Scientist: The target is a dehydrogenase from Spartinivicinus, possibly just one domain of it: MSTTPSLEALFNQLANGIKQASSEVNQETLTNWINRCQELAECFKQGDEAAYQQGQDTVCQLINYWPQLTHLISRDLLWLLGGECLHFMPEEEIAVYQQLEELQASAEAANQSFDWQETKQLLNTQKTNSQVTTNKQFH

The starting design is an 86-residue minibinder: SEEDESEGEIRSRLIMMIGKLKLLRRRVRRRKRRGEESEGEEEVEEIEEEAEELLEELDEVAGEPFKKIMDLIRSTIERILELLRQ

In silico complex, binder last:
């Protein structure tokens, strides 16, 4: 079974993170961002393809206007939204996500289960192990 | 062209291509999950045309500093076309 996170869930997660941060810093202006994220989650729940552009704009604006909240934005969210959000991702991270998508497609073609988070973690571990292996082989 | 592209402009073009590939891959997966082979001939042709246009755009990029990401884009396009045809 595929466990790719949904954009609905990721925007609800972001909304909840901003809500928690808002109560800690007493920032009422963050209510608009919370509402935008909740609205986007509902749009993606309904399959609204137009929400991709709005989601990309919201996330990019959040990074630009509230950089101290950037840690609340998951890397999966940036990748799955795509578009301008990809400018916030280093090439090495993009390569991991591209490989993750290819492995998912192969598993689907073979009727095999696929765990998005587990596979992503394995790919990141493989890059670390490859660096360690290369260092050991270096005389 | 009239001016050499800067590294930032080249990176931006490559990022835009990756974004388009994400949309194409999503369309191919959705089509396969639905099993719309008889109704999907026009959609298959549209996906193939867009993928081939991306290959042409990729070939126009001066690619020495970006070889790794350009190789990833090319392999992704080839994989999409393979999946589209089975």
């Amino acid at each position: 079974m595929s466990t790719t996170p949904s954009l609905e869930a990721l925007f609800n997660q972001l909304a909840n993170g901003i809500k928690q941060a808002s109560s800690e810093v007493n920032q009422e202006t963050l209510t608009n961002w919370i509402n935008r994220c909740q609205e986007l989650a509902e749009c993606f729940k309904q399959g609204d393809e137009a929400a991709y552009q709005q989601g990309q704009d919201t996330v990019c604006q959040l990074i630009n206007y509230w950089p101290q909240l950037t840690h609340l934005i998951s890397r999966d969210l940036l990748w799955l939204l795509g578009g301008e959000c990809l400018h916030f991702m280093p090439e090495e991270e993009i390569a991991v996500y591209q490989q993750l998508e290819e492995l998912q497609a192969s598993a689907e073609a073979a009727n095999q289960s696929f765990d998005w988070q587990e596979t992503k973690q394995l790919l990141n571990t493989q890059k670390t192990n490859s660096q360690v292996t290369t260092n050991k082989q270096f005389h | 062209s009239e001016e050499d592209e800067s590294e930032g402009e080249i990176r931006s073009r490559l990022i835009m291509m990756i974004g388009k590939l994400k949309l194409l891959r999503r369309r191919v997966r959705r089509r396969k999950r639905r099993g719309e082979e008889s109704e999907g001939e026009e959609e298959v042709e549209e996906i193939e045309e867009e993928a081939e246009e991306l290959l042409e755009e990729l070939d126009e990029v001066a690619g020495e500093p970006f070889k790794k990401i350009m190789d990833l884009i090319r392999s992704t396009i080839e994989r999409i076309l393979e999946l589209l045809r089975q």

How does it sit?

Colleague: Mainly on its first helix. Binder I15, I18 and K22 lie against a hydrophobic patch formed by target W79, L80, L86, H87 and I94, while R11 and K22 hydrogen-bond to the target's backbone. Farther along, binder R26 and R29 pair with target E49 and E108. From helix 3, I69 and L72 rest on target E91 and A95. Every structure and outcome here is a computed prediction, untested by experiment.

Scientist: What would you expect K22->V to do to binding?

Colleague: Probably strengthen it, so it enters the parent sequence. The helix 1 lysine touches target W79 and L80 and hydrogen-bonds to the W79 backbone; valine keeps only the packing on W79. The pose shifts, bringing binder M16 onto target E84, L23 onto Y52, and R26 into a hydrogen bond with the L80 backbone. A compact, nonpolar side chain may let the helix settle better.

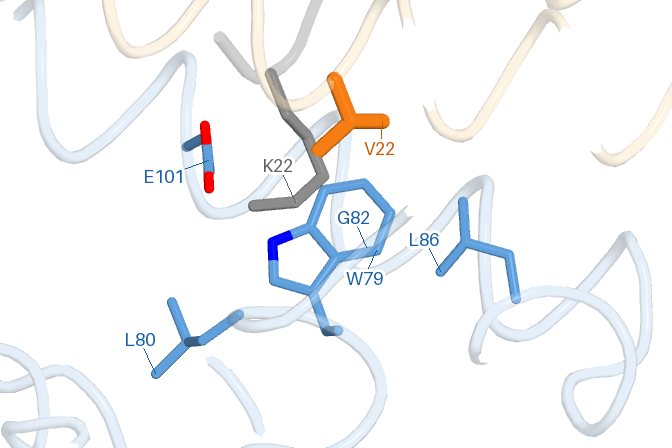
Binder K22->V near target W79, L80 and L86, with the old side chain gray, the new one orange and target residues blue. Each close-up shows one of several predicted models, with close polar atoms joined by dashes; the text follows the consensus of the predictions, so the two can differ.

Scientist: Is R30->Y a gain or a loss?

Colleague: A large predicted loss, so arginine stays. In the parent sequence, this helix 1 residue forms a salt bridge with target E49. With tyrosine, the binder has no reliable placement, perhaps because a neutral ring cannot replace that charge pair.

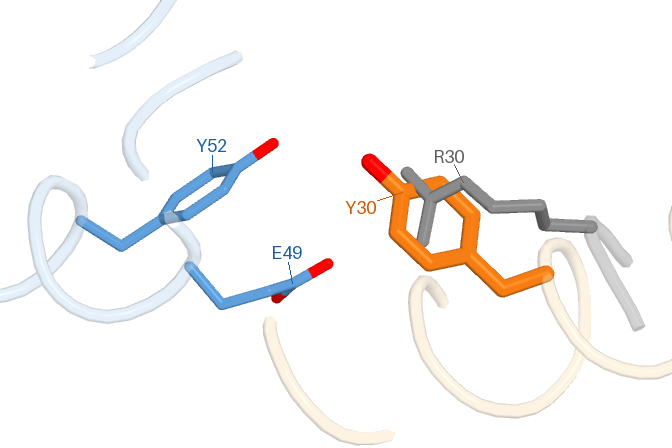
Binder R30->Y, laid onto the earlier pose, near target E49 and Y52.

Scientist: How does K68->H affect affinity?

Colleague: Predicted affinity drops sharply, and the edit is discarded. The lysine, on helix 3, pairs with target E92, whereas the histidine variant has no dependable pose. Histidine is shorter and mostly uncharged, so it probably serves this acidic spot poorly.

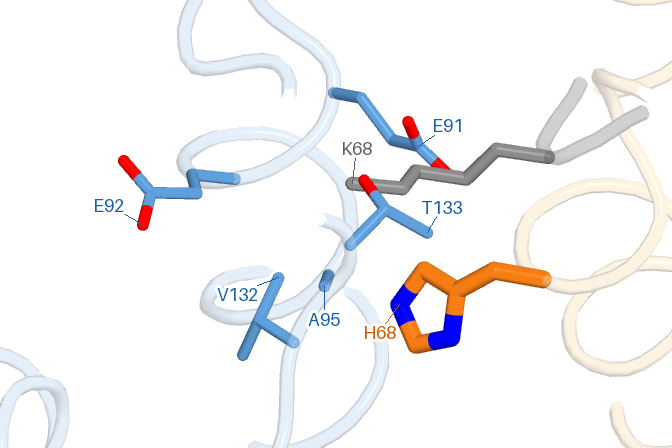
Binder K68->H near target E91, E92 and A95.

Scientist: Does R11->V bind more tightly or loosely than the parent sequence?

Colleague: Far more loosely, by prediction, so R11 remains. With valine, the binder's position becomes uncertain. The arginine, early in helix 1, only grazes target E91 in the current pose, so its contacts hardly explain so large a change.

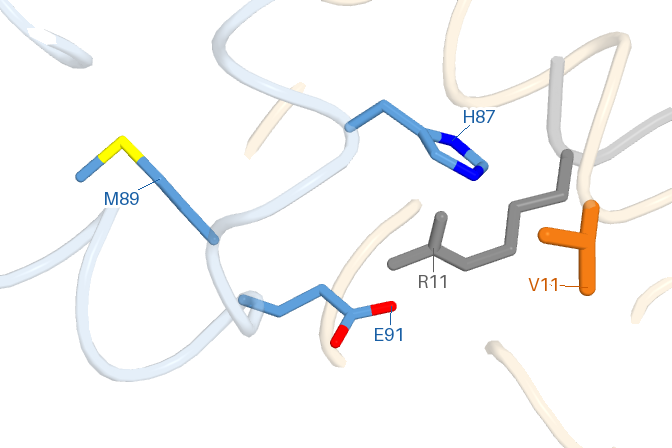
Binder R11->V, laid onto the earlier pose, near target H87, M89 and E91.

Scientist: What should G19->S + I69->L + S75->R do?

Colleague: Probably strengthen binding, and all three join the parent sequence. On helix 1, glycine only brushes target G82, G83 and L86, while serine hydrogen-bonds to the backbone of G83, in a loop. On helix 3, leucine rests on target E91 as isoleucine does, and R75 packs and forms a salt bridge with target E102, where serine has no lasting contact. Binder R11 regains its bond to the target M89 backbone, though I18 loses its packing on L86. The new polar contacts plausibly help, but this step cannot apportion the credit.

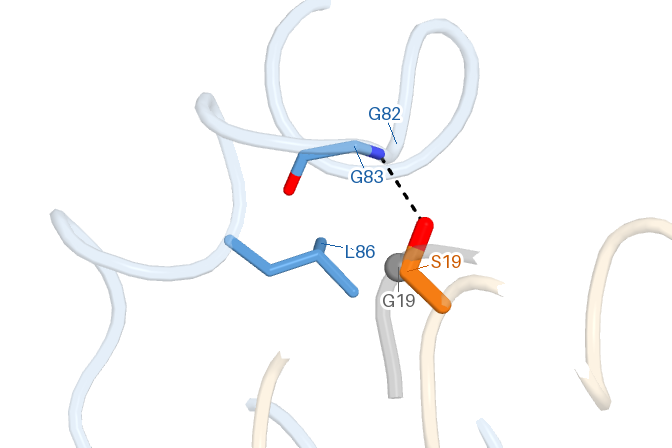
Binder G19->S near target G82, G83 and L86.

Scientist: Do we gain or lose with R79->K?

Colleague: It is a predicted gain, and it is carried forward. On binder helix 3, arginine both packs against target E102 and forms a salt bridge with it; lysine keeps only the packing. The contacts don't explain why that is better.

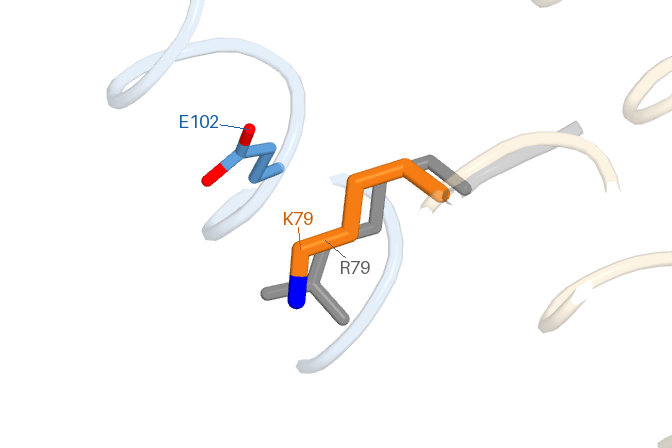
Binder R79->K beside target E102.

Scientist: What is the effect of K79->L on affinity?

Colleague: Computed affinity decreases, so lysine stays. Leucine still lies against target E102. Binder R25 gains a hydrogen bond to the target E101 backbone and L72 reaches I94, while R29 leaves A105. A positive charge may suit this acidic neighborhood even without a salt bridge, though that would not explain lysine's advantage over arginine.

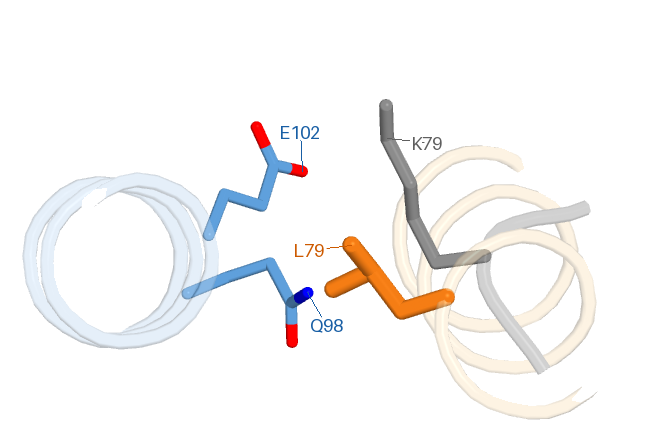
Binder K79->L near target Q98 and E102.

Scientist: Is S19->T + R29->H + L69->R tighter or looser?

Colleague: Much looser in the prediction, and none of them is kept. Threonine retains serine's bond to target G83 and adds packing on G82 and G83. On helix 1, R29 touches target Q104 and A105 and forms a salt bridge with E108; histidine only packs and hydrogen-bonds with E108. R69 trades leucine's packing on target E91 for a salt bridge, touches I94 and bonds to Q98 through its backbone. The pose moves: binder I18 and L23 gain packing, but R26 loses target L80 and R33 loses its salt bridge with E108. Weaker charge pairing at E108 may matter, but no single edit can be blamed.

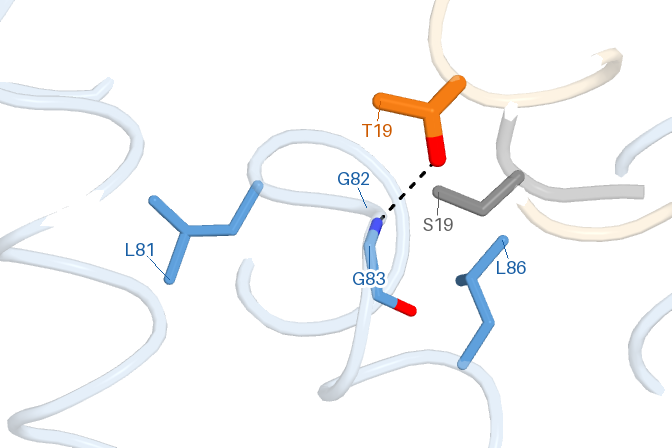
Binder S19->T near target L81, G82, G83 and L86.

Scientist: What do you expect from I18->L?

Colleague: Probably much weaker binding, so isoleucine stays. It lightly touches target L86, I94 and Q98 from helix 1, whereas leucine packs against these and W79. Meanwhile binder R26 loses its salt bridge with target E101, R29 comes off A105, and K68 comes off E91. Leucine's different branching may fill this patch at the expense of the fit elsewhere.

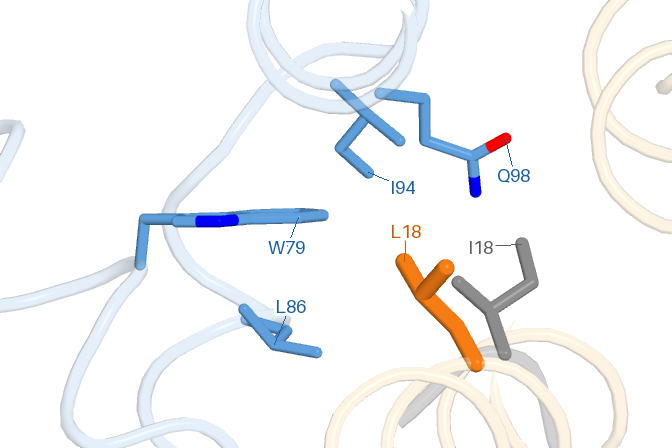
Binder I18->L among target W79, L86, I94 and Q98.

Scientist: Would R11->L count as a gain or a loss?

Colleague: A heavy computed loss, and it is set aside. Arginine now hydrogen-bonds to the target M89 backbone, which leucine's side chain cannot do, and the variant finds no convincing pose. As with valine, a nonpolar replacement seems ill suited here.

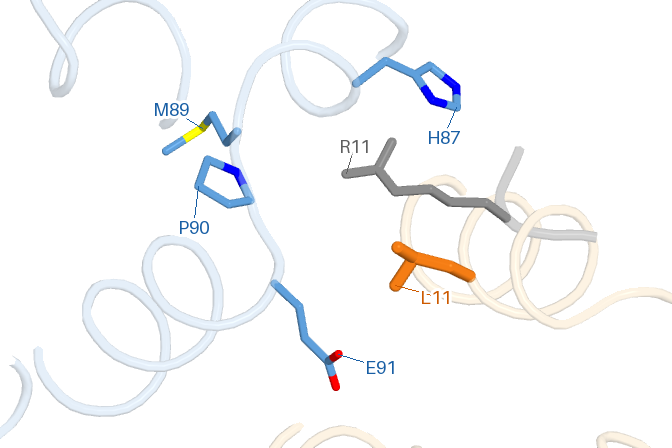
Binder R11->L near target H87, M89, P90 and E91.

Scientist: Where does T76->H take affinity?

Colleague: Steeply down, as modelled, so threonine remains. Both side chains hydrogen-bond from helix 3 to target Q98. With histidine, binder I18 gains target W79, but R26 and R33 lose their salt bridges with E101 and E108, and R29 leaves A105. The larger ring may disturb how neighboring helix 1 meets the target.

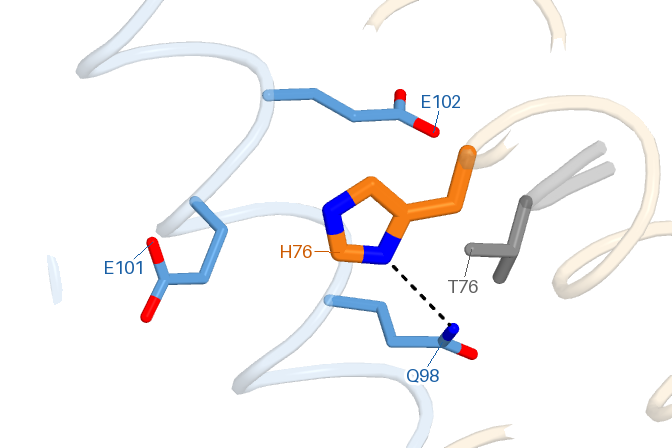
Binder T76->H near target Q98, E101 and E102.

Scientist: Does R11->K tighten or loosen binding?

Colleague: It is predicted to loosen it greatly, so the parent sequence stands. Lysine forms a salt bridge with target E91 in place of the hydrogen bond to the M89 backbone. Positive charge alone appears insufficient; arginine's reach and its broad, hydrogen-bonding tip may be what matters.

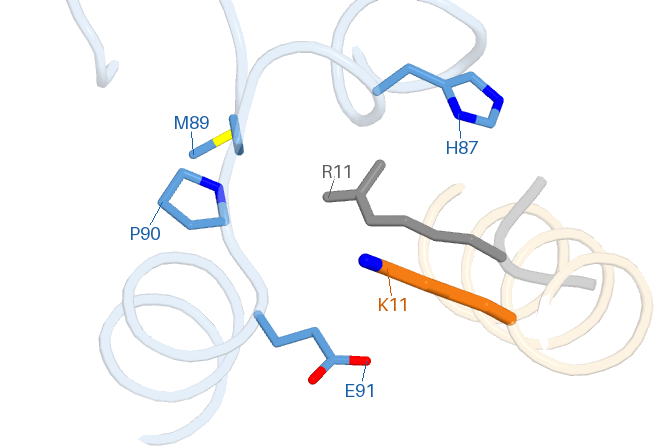
Binder R11->K near target H87, M89, P90 and E91.

Scientist: What would R11->G + S19->A + R29->E do?

Colleague: Probably weaken binding severely, and all are dropped. No trustworthy pose emerges. Glycine and alanine lack the groups that bond to the target backbone at M89 and G83, and glutamate puts a negative charge where arginine pairs with target E108. Any of these could hurt, and their effects cannot be separated.

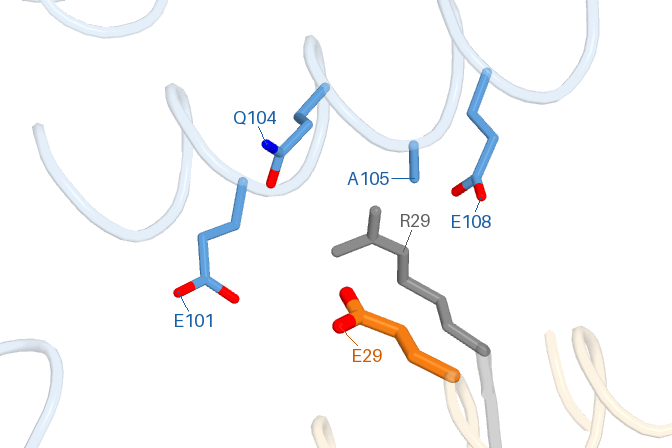
Binder R29->E, laid onto the earlier pose, near target E101, Q104, A105 and E108.

Scientist: On which side does L72->F fall, gain or loss?

Colleague: A major predicted loss, so leucine is retained. It sits against target A95 and Q98 from helix 3, while phenylalanine lies on Q98 and E102. The binder shifts, gaining contacts with target G82, Y52 and E108, but its V22 leaves target W79 and its R26 leaves L80. The ring may be too bulky for the space over A95.

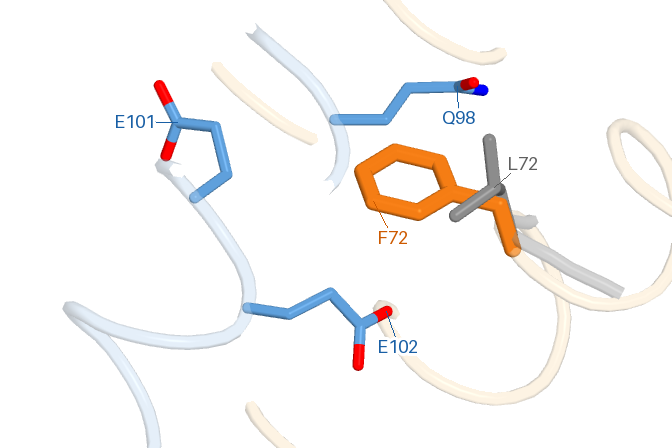
Binder L72->F near target Q98, E101 and E102, with the old binder laid onto the new pose.

Scientist: How does affinity respond to L23->F?

Colleague: Predicted affinity increases, and this becomes the parent sequence. Leucine has no consistent target contact here, while phenylalanine reaches from helix 1 to target Y52, L81 and G82. Binder R25 swaps a salt bridge with target E101 for packing on E102, and R26 stops packing on L80. The ring likely covers a largely nonpolar surface that leucine leaves unused.

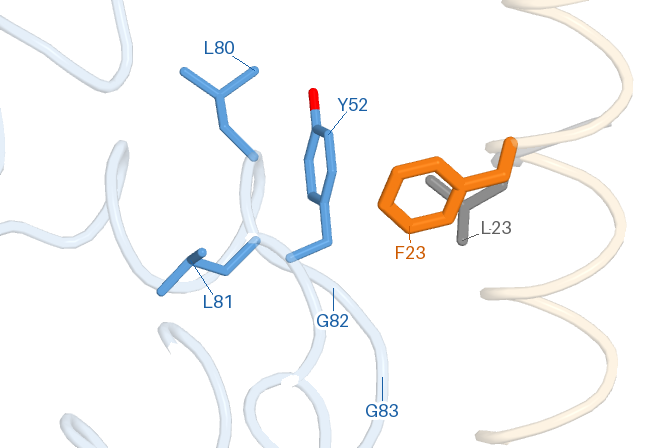
Binder L23->F near target Y52, L80, L81, G82 and G83.

Scientist: Is the M16->L variant tighter or looser?

Colleague: Neither; its predicted affinity is about the same, and methionine stays. Methionine, on helix 1, lies against target G83 and E84, and leucine against G83 alone, suggesting that the E84 contact contributes little.

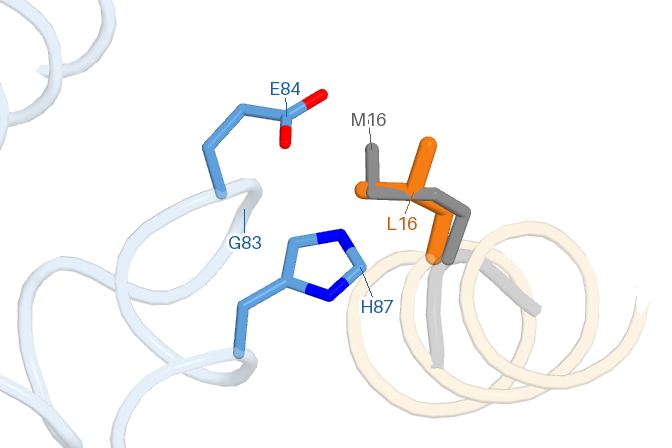
Binder M16->L near target G83, E84 and H87.

Scientist: Which design comes out best overall?

Colleague: The one with G19->S + K22->V + L23->F + I69->L + S75->R + R79->K. It is predicted to bind far better than the start, with a confidently modelled interface. Its sequence is: SEEDESEGEIRSRLIMMISKLVFLRRRVRRRKRRGEESEGEEEVEEIEEEAEELLEELDEVAGEPFKKLMDLIRRTIEKILELLRQ

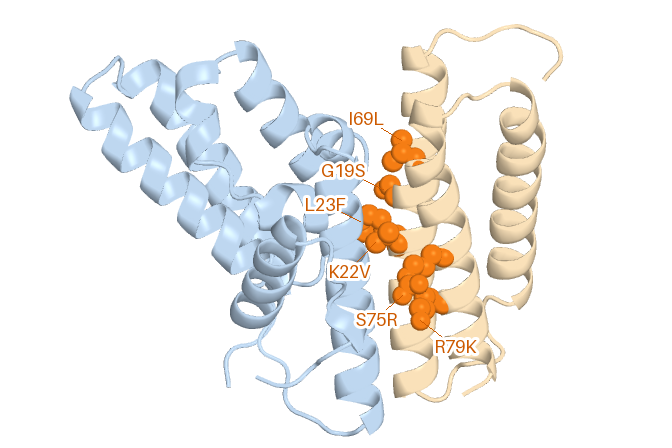
The whole final complex, with the target pale blue, the binder pale orange and side chains that differ from the start as orange spheres.

Scientist: So what does this target want from a binder?

Colleague: The predictions favor a helix 1 with well-fitted nonpolar side chains: binder I15 on target L86 and H87, isoleucine at 18, compact V22 on W79, and aromatic F23 on Y52, L81 and G82. Position 16 accepts methionine or leucine. Hydrogen bonds run from binder R11, S19 and R26 to the target backbone at M89, G83 and L80, and every replacement tried for R11 fares much worse.

Around these, they favor positive side chains facing the target's glutamates: binder R26 at E101, R29 at E108, K68 by E91, and R75 and K79 at E102, with R30 retained too. Helix 3 also lays L69 on target E91, L72 on A95 and Q98, and small, polar T76 against Q98. Positions 19, 29, 69 and 75 change only in combinations, so their individual roles are less certain.

The predictions argue against removing the positive charge at binder 30, 68 or 79, and against leucine at 18, phenylalanine at 72 or histidine at 76. Those last three keep or add local contacts while others are lost farther away, so an edit has to suit the whole interface.